Biochemist: A glutamine on a target helix sits against both the framework and the CDR3 of our starting nanobody. The target is a phospholipase A2 domain-containing protein from Bacillales, possibly just one domain of it.

Target: MGNYGKYCGKGNKGGTAIDDLDRACKAHDACFLGMFNVSEKNKKCNIAFVSKLLPIVQKTSITSYKGIYARGALKIFSKNT

Starting nanobody: EVQLQASGGGLVQPGGSLRLSCAASGITLSSYIMSWYRQAPGKQREVVATIFTSGGTTYQDSVEGRFTISRDMAKNTVYLQMNSLKPEDTAVYFCNALNTDSDSGNYWGQGTQVTVSS

A model of the two together, with the target as the first chain:
């Protein structure tokens, strides 16, 4: 997948997240800190992330870059929950 | 033809319990993210509980510990057990099925009214 905003995708840019999708990505990036079990950490972090993606998917167009990105992220990360 | 049939709403006193059911046809639950949403008068529809294809669950903060989402794969049905009901839980509740592999796999059931009042 490509990039979106400051925190979605490779190479986080730092600074203020641009919207709710970018904030969800920022929180997902940060979630991996402090977890003991890597496999359990991945599942917990992904559940939290995709739960934030659900309302974004429901309110965005399937033709907008934001909507396409959110749906792609949901597809990828919902598989490891 | 995909259909999601929500039922189980009603009038209940504060502290009471209800169990909502969402019977699905035309889809297999294992392929869909299943959610309950609710909409109170004058408010936006909001996600309340979700069960992912993996079986993982998540809840809105205001209902965590009180509500439980579950599914019965043999009956192709999703449930929402609602305990310790409060007046602020009053809303129309909708079930949603979302297929992450298809742009057209987003289905909504008819709402069922839940009213919590003394």
């Amino acid at each position: 997948m490509g990039n979106y905003g400051k925190y979605c995708g490779k190479g986080n840019k730092g600074g203020t997240a641009i919207d709710d999708l970018d904030r969800a990505c920022k929180a997902h990036d940060a979630c991996f800190l402090g977890m003991f079990n890597v496999s359990e950490k991945n599942k917990k972090c992904n559940i939290a992330f995709v739960s934030k993606l659900l309302p974004i998917v429901q309110k965005t167009s399937i033709t907008s870059y934001k909507g396409i990105y959110a749906r792609g992220a949901l597809k990828i990360f919902s598989k490891n929950t | 033809e995909v259909q999601l049939q929500a039922s189980g709403g009603g009038l209940v006193q504060p502290g009471g319990s209800l169990r909502l059911s969402c019977a699905a046809s035309g889809i297999t639950l294992s392929s869909y993210i299943m959610s309950w949403y609710r909409q109170a008068p004058g408010k936006q529809r909001e996600v309340v509980a979700t069960i992912f294809t993996s079986g993982g669950t998540t809840y809105q903060d205001s209902v965590e510990g009180r509500f439980t989402i579950s599914r019965d794969m043999a009956k192709n049905t999703v449930y929402l057990q609602m305990n310790s009901l409060k007046p602020e839980d009053t809303a129309v509740y909708f079930c949603n099925a979302l297929n992450t592999d298809s742009d057209s796999g987003n289905y909504w059931g008819q709402g069922t009214q839940v009213t919590v009042s003394s």

Structural biologist: That is the target's Q58, numbering each chain sequentially rather than by an antibody scheme. It hydrogen-bonds with the binder's N96 and N106 and lies against its Y37 and W108. Every structure and outcome here is computed, so the verdicts reflect predicted interfaces and no measured affinity.

Biochemist: Each design mutates the best binder so far, the parent. What does S to D at position 54, in CDR2, do?

Structural biologist: It is predicted to diminish binding. Serine hydrogen-bonds to the target's T81, including its backbone. Aspartate loses those bonds and only grazes the target's K79, and new CDR3 contacts apparently cannot compensate.

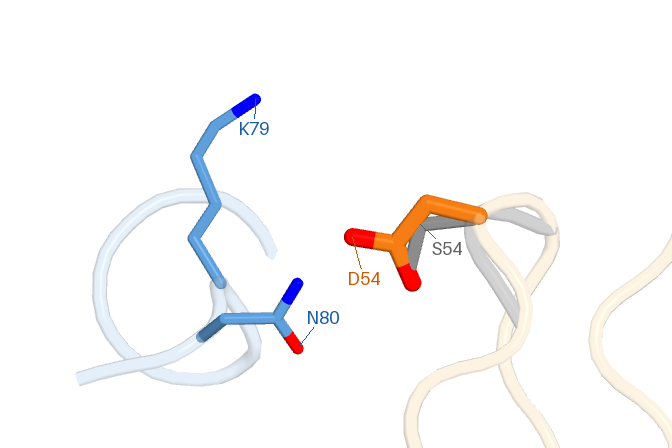
S to D at position 54 near target K79 and N80, old binder overlaid on the new pose, with the old side chain gray, the new orange and target residues blue. Throughout, dashed lines are the polar contacts of just the one model drawn; the description keeps to bonds found in a majority of the models.

Biochemist: And D to P at position 101, in CDR3?

Structural biologist: That scores below the parent. Aspartate only brushes the target's K75, whereas proline rests against both R71 and K75. Removing a negative charge beside these basic residues may cost more than the packing returns.

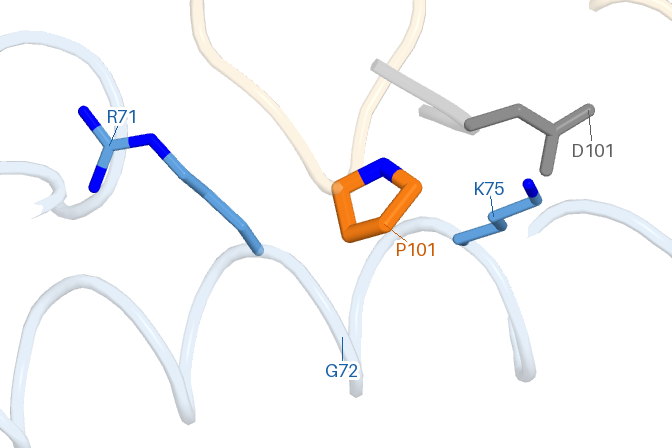
D to P at position 101 near target R71, G72 and K75, old binder overlaid on the new pose.

Biochemist: What about S to R at position 35, in CDR1, with D to N at position 101?

Structural biologist: A large predicted loss, with no reliable binding geometry. The small S35 lies just within reach of the target's L54, so arginine may crowd it, but the charge at 101 disappears too.

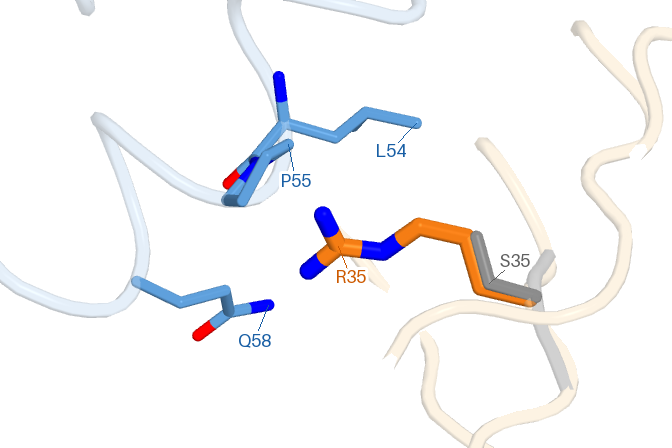
S to R at position 35, overlaid on the parent's pose near target L54, P55 and Q58.

Biochemist: T to D at position 58, in CDR2, with T to V at position 100, in CDR3?

Structural biologist: The pair is predicted to be harmless, without any gain. Aspartate keeps threonine's contact with the target's S51, adds a hydrogen bond to it and reaches I47. Valine, shaped like threonine, still lies against the target's L74 and K75.

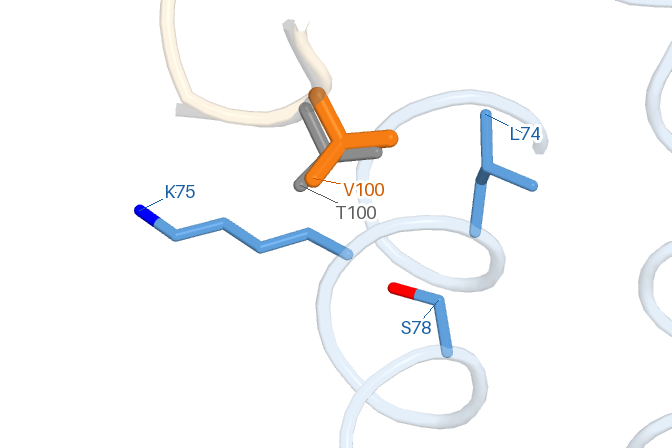
T to V at position 100, with target L74, K75 and S78.

Biochemist: And T to H at position 58 alone?

Structural biologist: It is predicted to boost binding and becomes the parent. Histidine also adds contact with the target's I47 and a hydrogen bond to S51. Its ring may suit the greasy isoleucine better than a carboxylate does, though the contacts alone don't distinguish them.

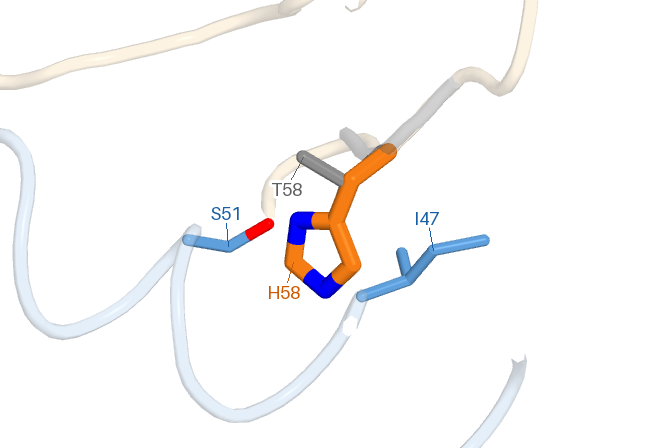
T to H at position 58, with target I47 and S51.

Biochemist: F to L at position 52, in CDR2, with N to G at position 96, in CDR3?

Structural biologist: A far poorer predicted binder, which cannot be placed with confidence. The parent's phenylalanine sits against the target's V50, and its asparagine hydrogen-bonds to the target's Q58. Losing either could matter.

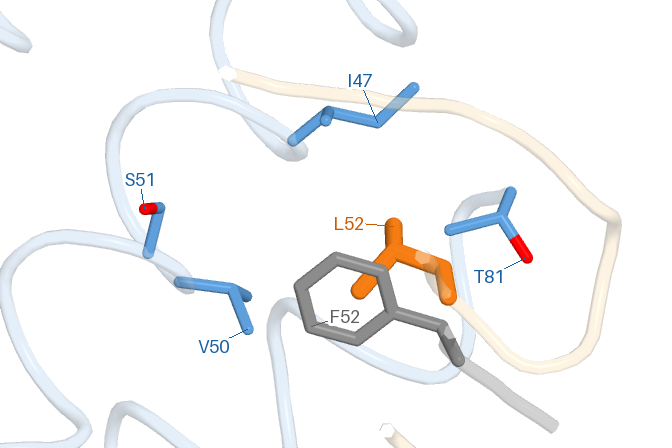
F to L at position 52, with target I47, V50, S51 and T81.

Biochemist: How does D to Y at position 101 fare?

Structural biologist: It is predicted to be harmful. In this parent, D101 forms a salt bridge with the target's K75. Uncharged tyrosine only skims that lysine, which suggests that the charge matters.

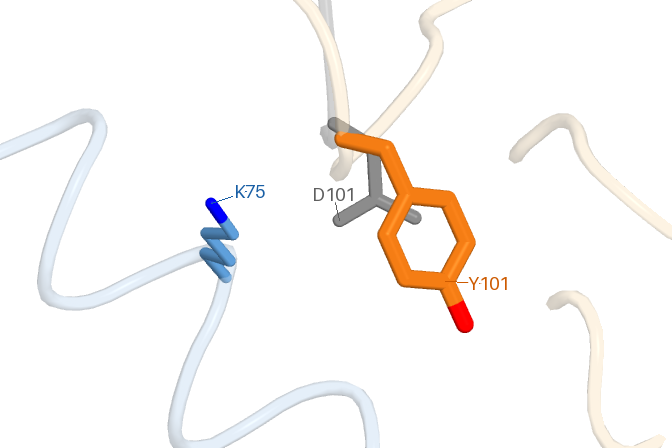
D to Y at position 101, with target K75.

Biochemist: N to Q at position 106, in CDR3?

Structural biologist: It scores far below the parent, with no dependable pose. Glutamine keeps the amide but adds a methylene, so the hydrogen bond to the target's Q58 probably needs asparagine's shorter reach.

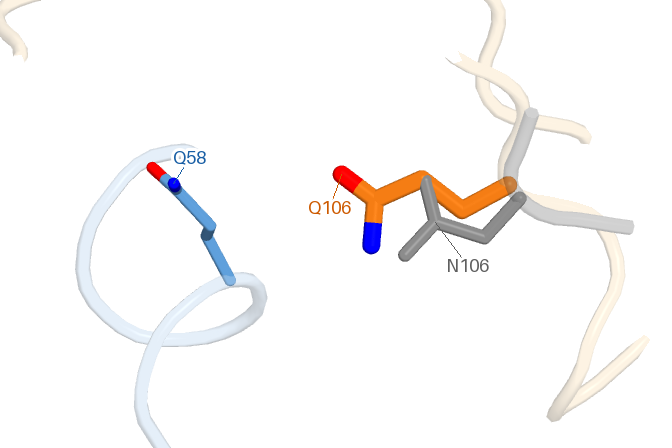
N to Q at position 106, with target Q58.

Biochemist: L to A at position 98, in CDR3, with D to N at position 101?

Structural biologist: Together they are predicted to diminish binding sharply, leaving the pose uncertain. L98 lightly touches the target's L54, V57 and L74, so alanine may leave a hydrophobic gap. Asparagine also cannot form the salt bridge, and the effects can't be separated.

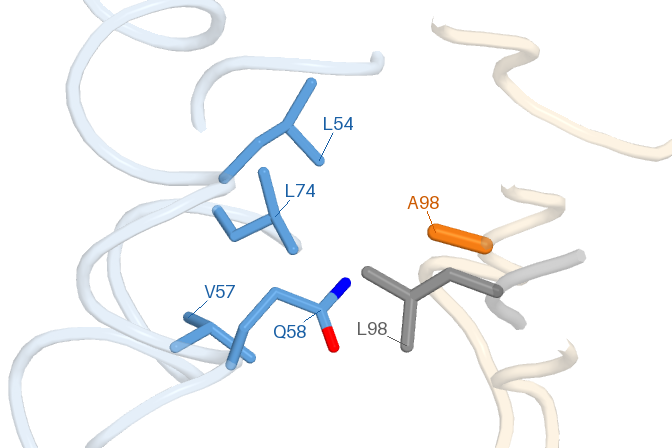
L to A at position 98, with target L54, V57, Q58 and L74.

Biochemist: F to L at position 52, now with T to Y at position 100?

Structural biologist: A predicted loss. Leucine trades the target's V50 for I47 and T81, while the binder's H58 loses its hydrogen bond to S51. Tyrosine keeps the target's L74 and K75 and adds S78. The CDR2 rearrangement is a plausible cause, but neither mutation is isolated.

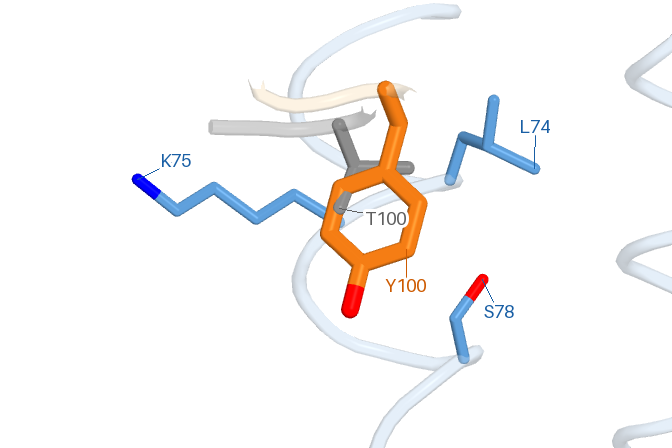
T to Y at position 100, with target L74, K75 and S78.

Biochemist: S to L at position 54 with G to F at position 56, both in CDR2?

Structural biologist: This is a better predicted binder, and both mutations carry forward. Leucine replaces serine's bonding with packing against the target's N80 and T81, plus a backbone-to-backbone hydrogen bond to T81. Glycine has no stable contact, whereas phenylalanine reaches the target's K43, I47 and T81. Either change could be responsible.

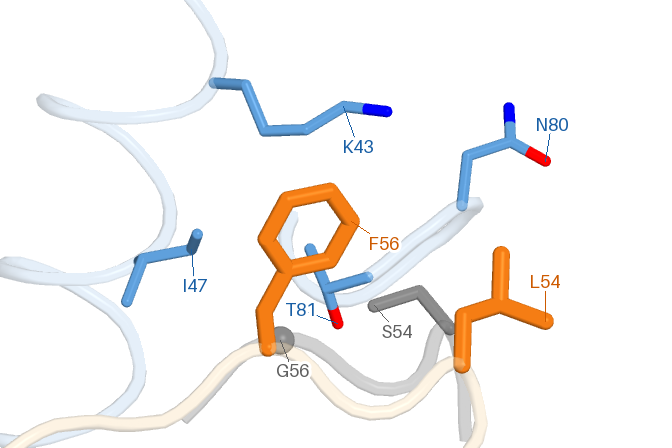
S to L at position 54 and G to F at position 56, with target K43, I47, N80 and T81.

Biochemist: T to E at position 57, in CDR2, with D to W at position 101?

Structural biologist: They are predicted to be very harmful, and no convincing pose emerges. T57 only grazes the target's I47, a poor partner for a charge, and tryptophan removes the salt bridge to K75. Both may contribute.

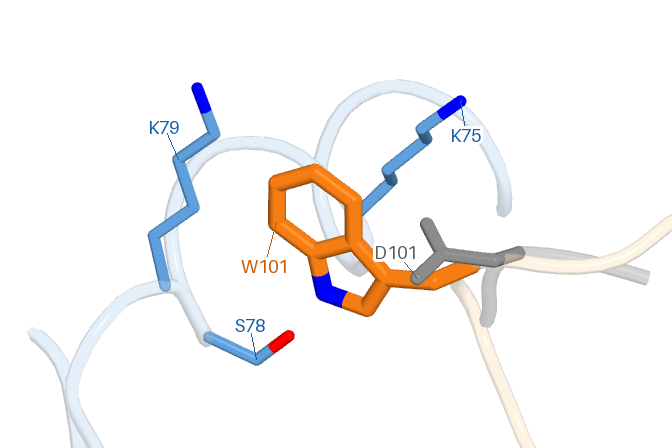
D to W at position 101, overlaid on the parent's pose near target K75, S78 and K79.

Biochemist: T to Y at position 50, in CDR2, with N to G at position 96?

Structural biologist: The design scores far below the parent and lacks a trustworthy pose. T50 already rests on the target's L54, so tyrosine may not fit, while glycine gives up the hydrogen bond to the target's Q58.

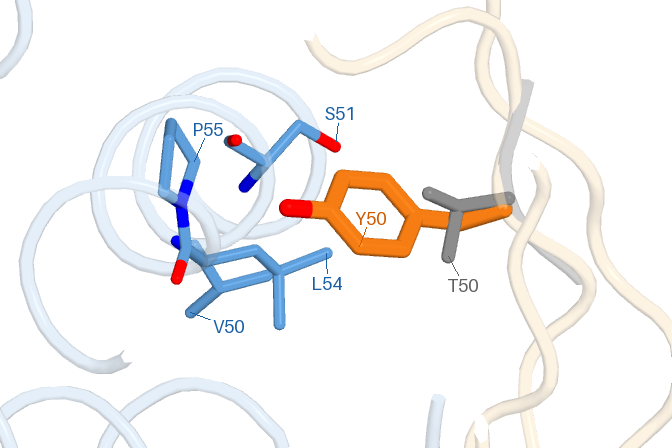
T to Y at position 50, overlaid on the parent's pose near target V50, S51, L54 and P55.

Biochemist: L to K at position 54 with F to S at position 56?

Structural biologist: A predicted gain, making this the parent. Lysine preserves leucine's packing on the target's N80 and T81 and the backbone bond. Serine lets go of the target's K43 but keeps I47 and T81, and hydrogen-bonds to T81's backbone through both main chain and side chain. That pairing may explain the gain, although lysine could share the credit.

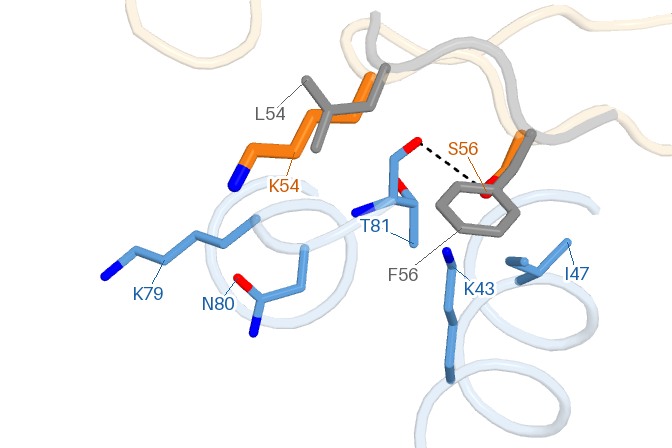
L to K at position 54 and F to S at position 56, with target K43, I47, K79, N80 and T81.

Biochemist: F to I at position 52?

Structural biologist: It is a poorer predicted binder. Isoleucine keeps the target's T81 but swaps V50 for I47, and the binder's K54 loses its hold on N80 and T81. A new salt bridge from D101 to the target's K79 doesn't make up the difference. The ring probably helps seat CDR2.

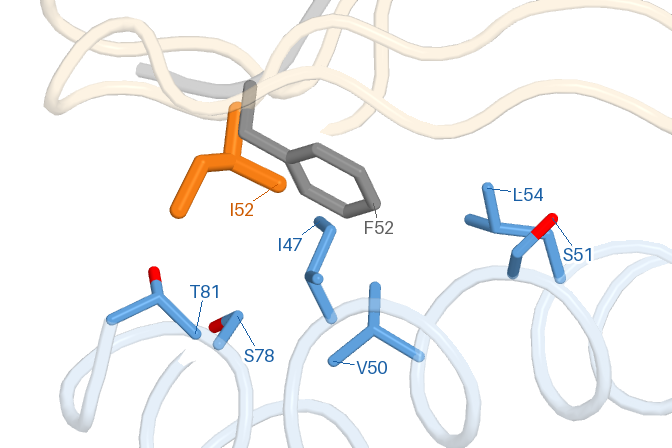
F to I at position 52, with target I47, V50, S51, L54, S78 and T81.

Biochemist: F to Y at position 52 with T to V at position 100?

Structural biologist: They score level with the parent, which stays. Tyrosine retains the ring's contacts with the target's V50 and T81 and adds hydrogen bonding to S51, without evident benefit. Valine again keeps the target's L74 and K75.

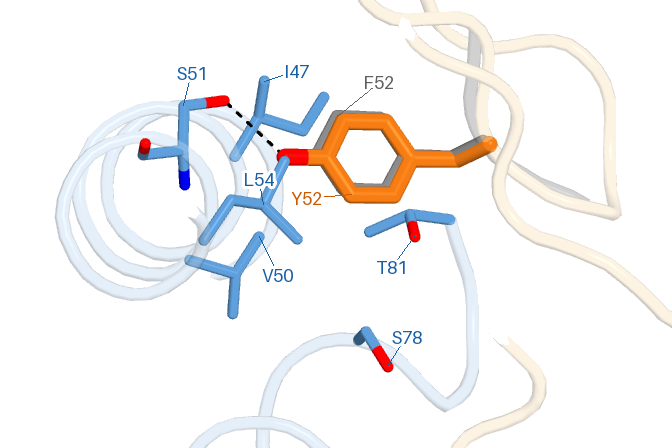
F to Y at position 52, with target I47, V50, S51, L54, S78 and T81.

Biochemist: Which design is best overall?

Structural biologist: The one carrying S to K at position 54, G to S at position 56 and T to H at position 58. It scores far above the start, with a confidently predicted interface.

Final nanobody: EVQLQASGGGLVQPGGSLRLSCAASGITLSSYIMSWYRQAPGKQREVVATIFTKGSTHYQDSVEGRFTISRDMAKNTVYLQMNSLKPEDTAVYFCNALNTDSDSGNYWGQGTQVTVSS

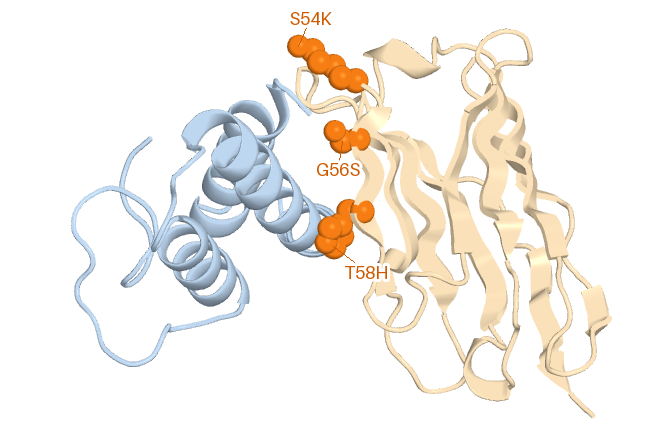
The final complex, target pale blue and binder pale orange, with side chains that differ from the start as orange spheres.

Biochemist: So what does this target want from a binder?

Structural biologist: The predictions favor a CDR2 that pairs with the backbone of the target's T81, here through lysine at 54 and a small serine at 56. They favor histidine at 58 against the target's I47 and S51, and an aromatic ring at 52 against V50. In CDR3, they favor aspartate at 101 facing the target's K75, threonine or valine at 100 against L74, and asparagines at 96 and 106 bonding to the target's Q58, with framework Y37 and W108 alongside.

They argue against aspartate at 54, an aliphatic residue at 52, a longer amide at 106 and removing the charge at 101. Bulk at 35 or 50, glutamate at 57 and trimming 96 or 98 also look risky, although those mutations appear only in pairs.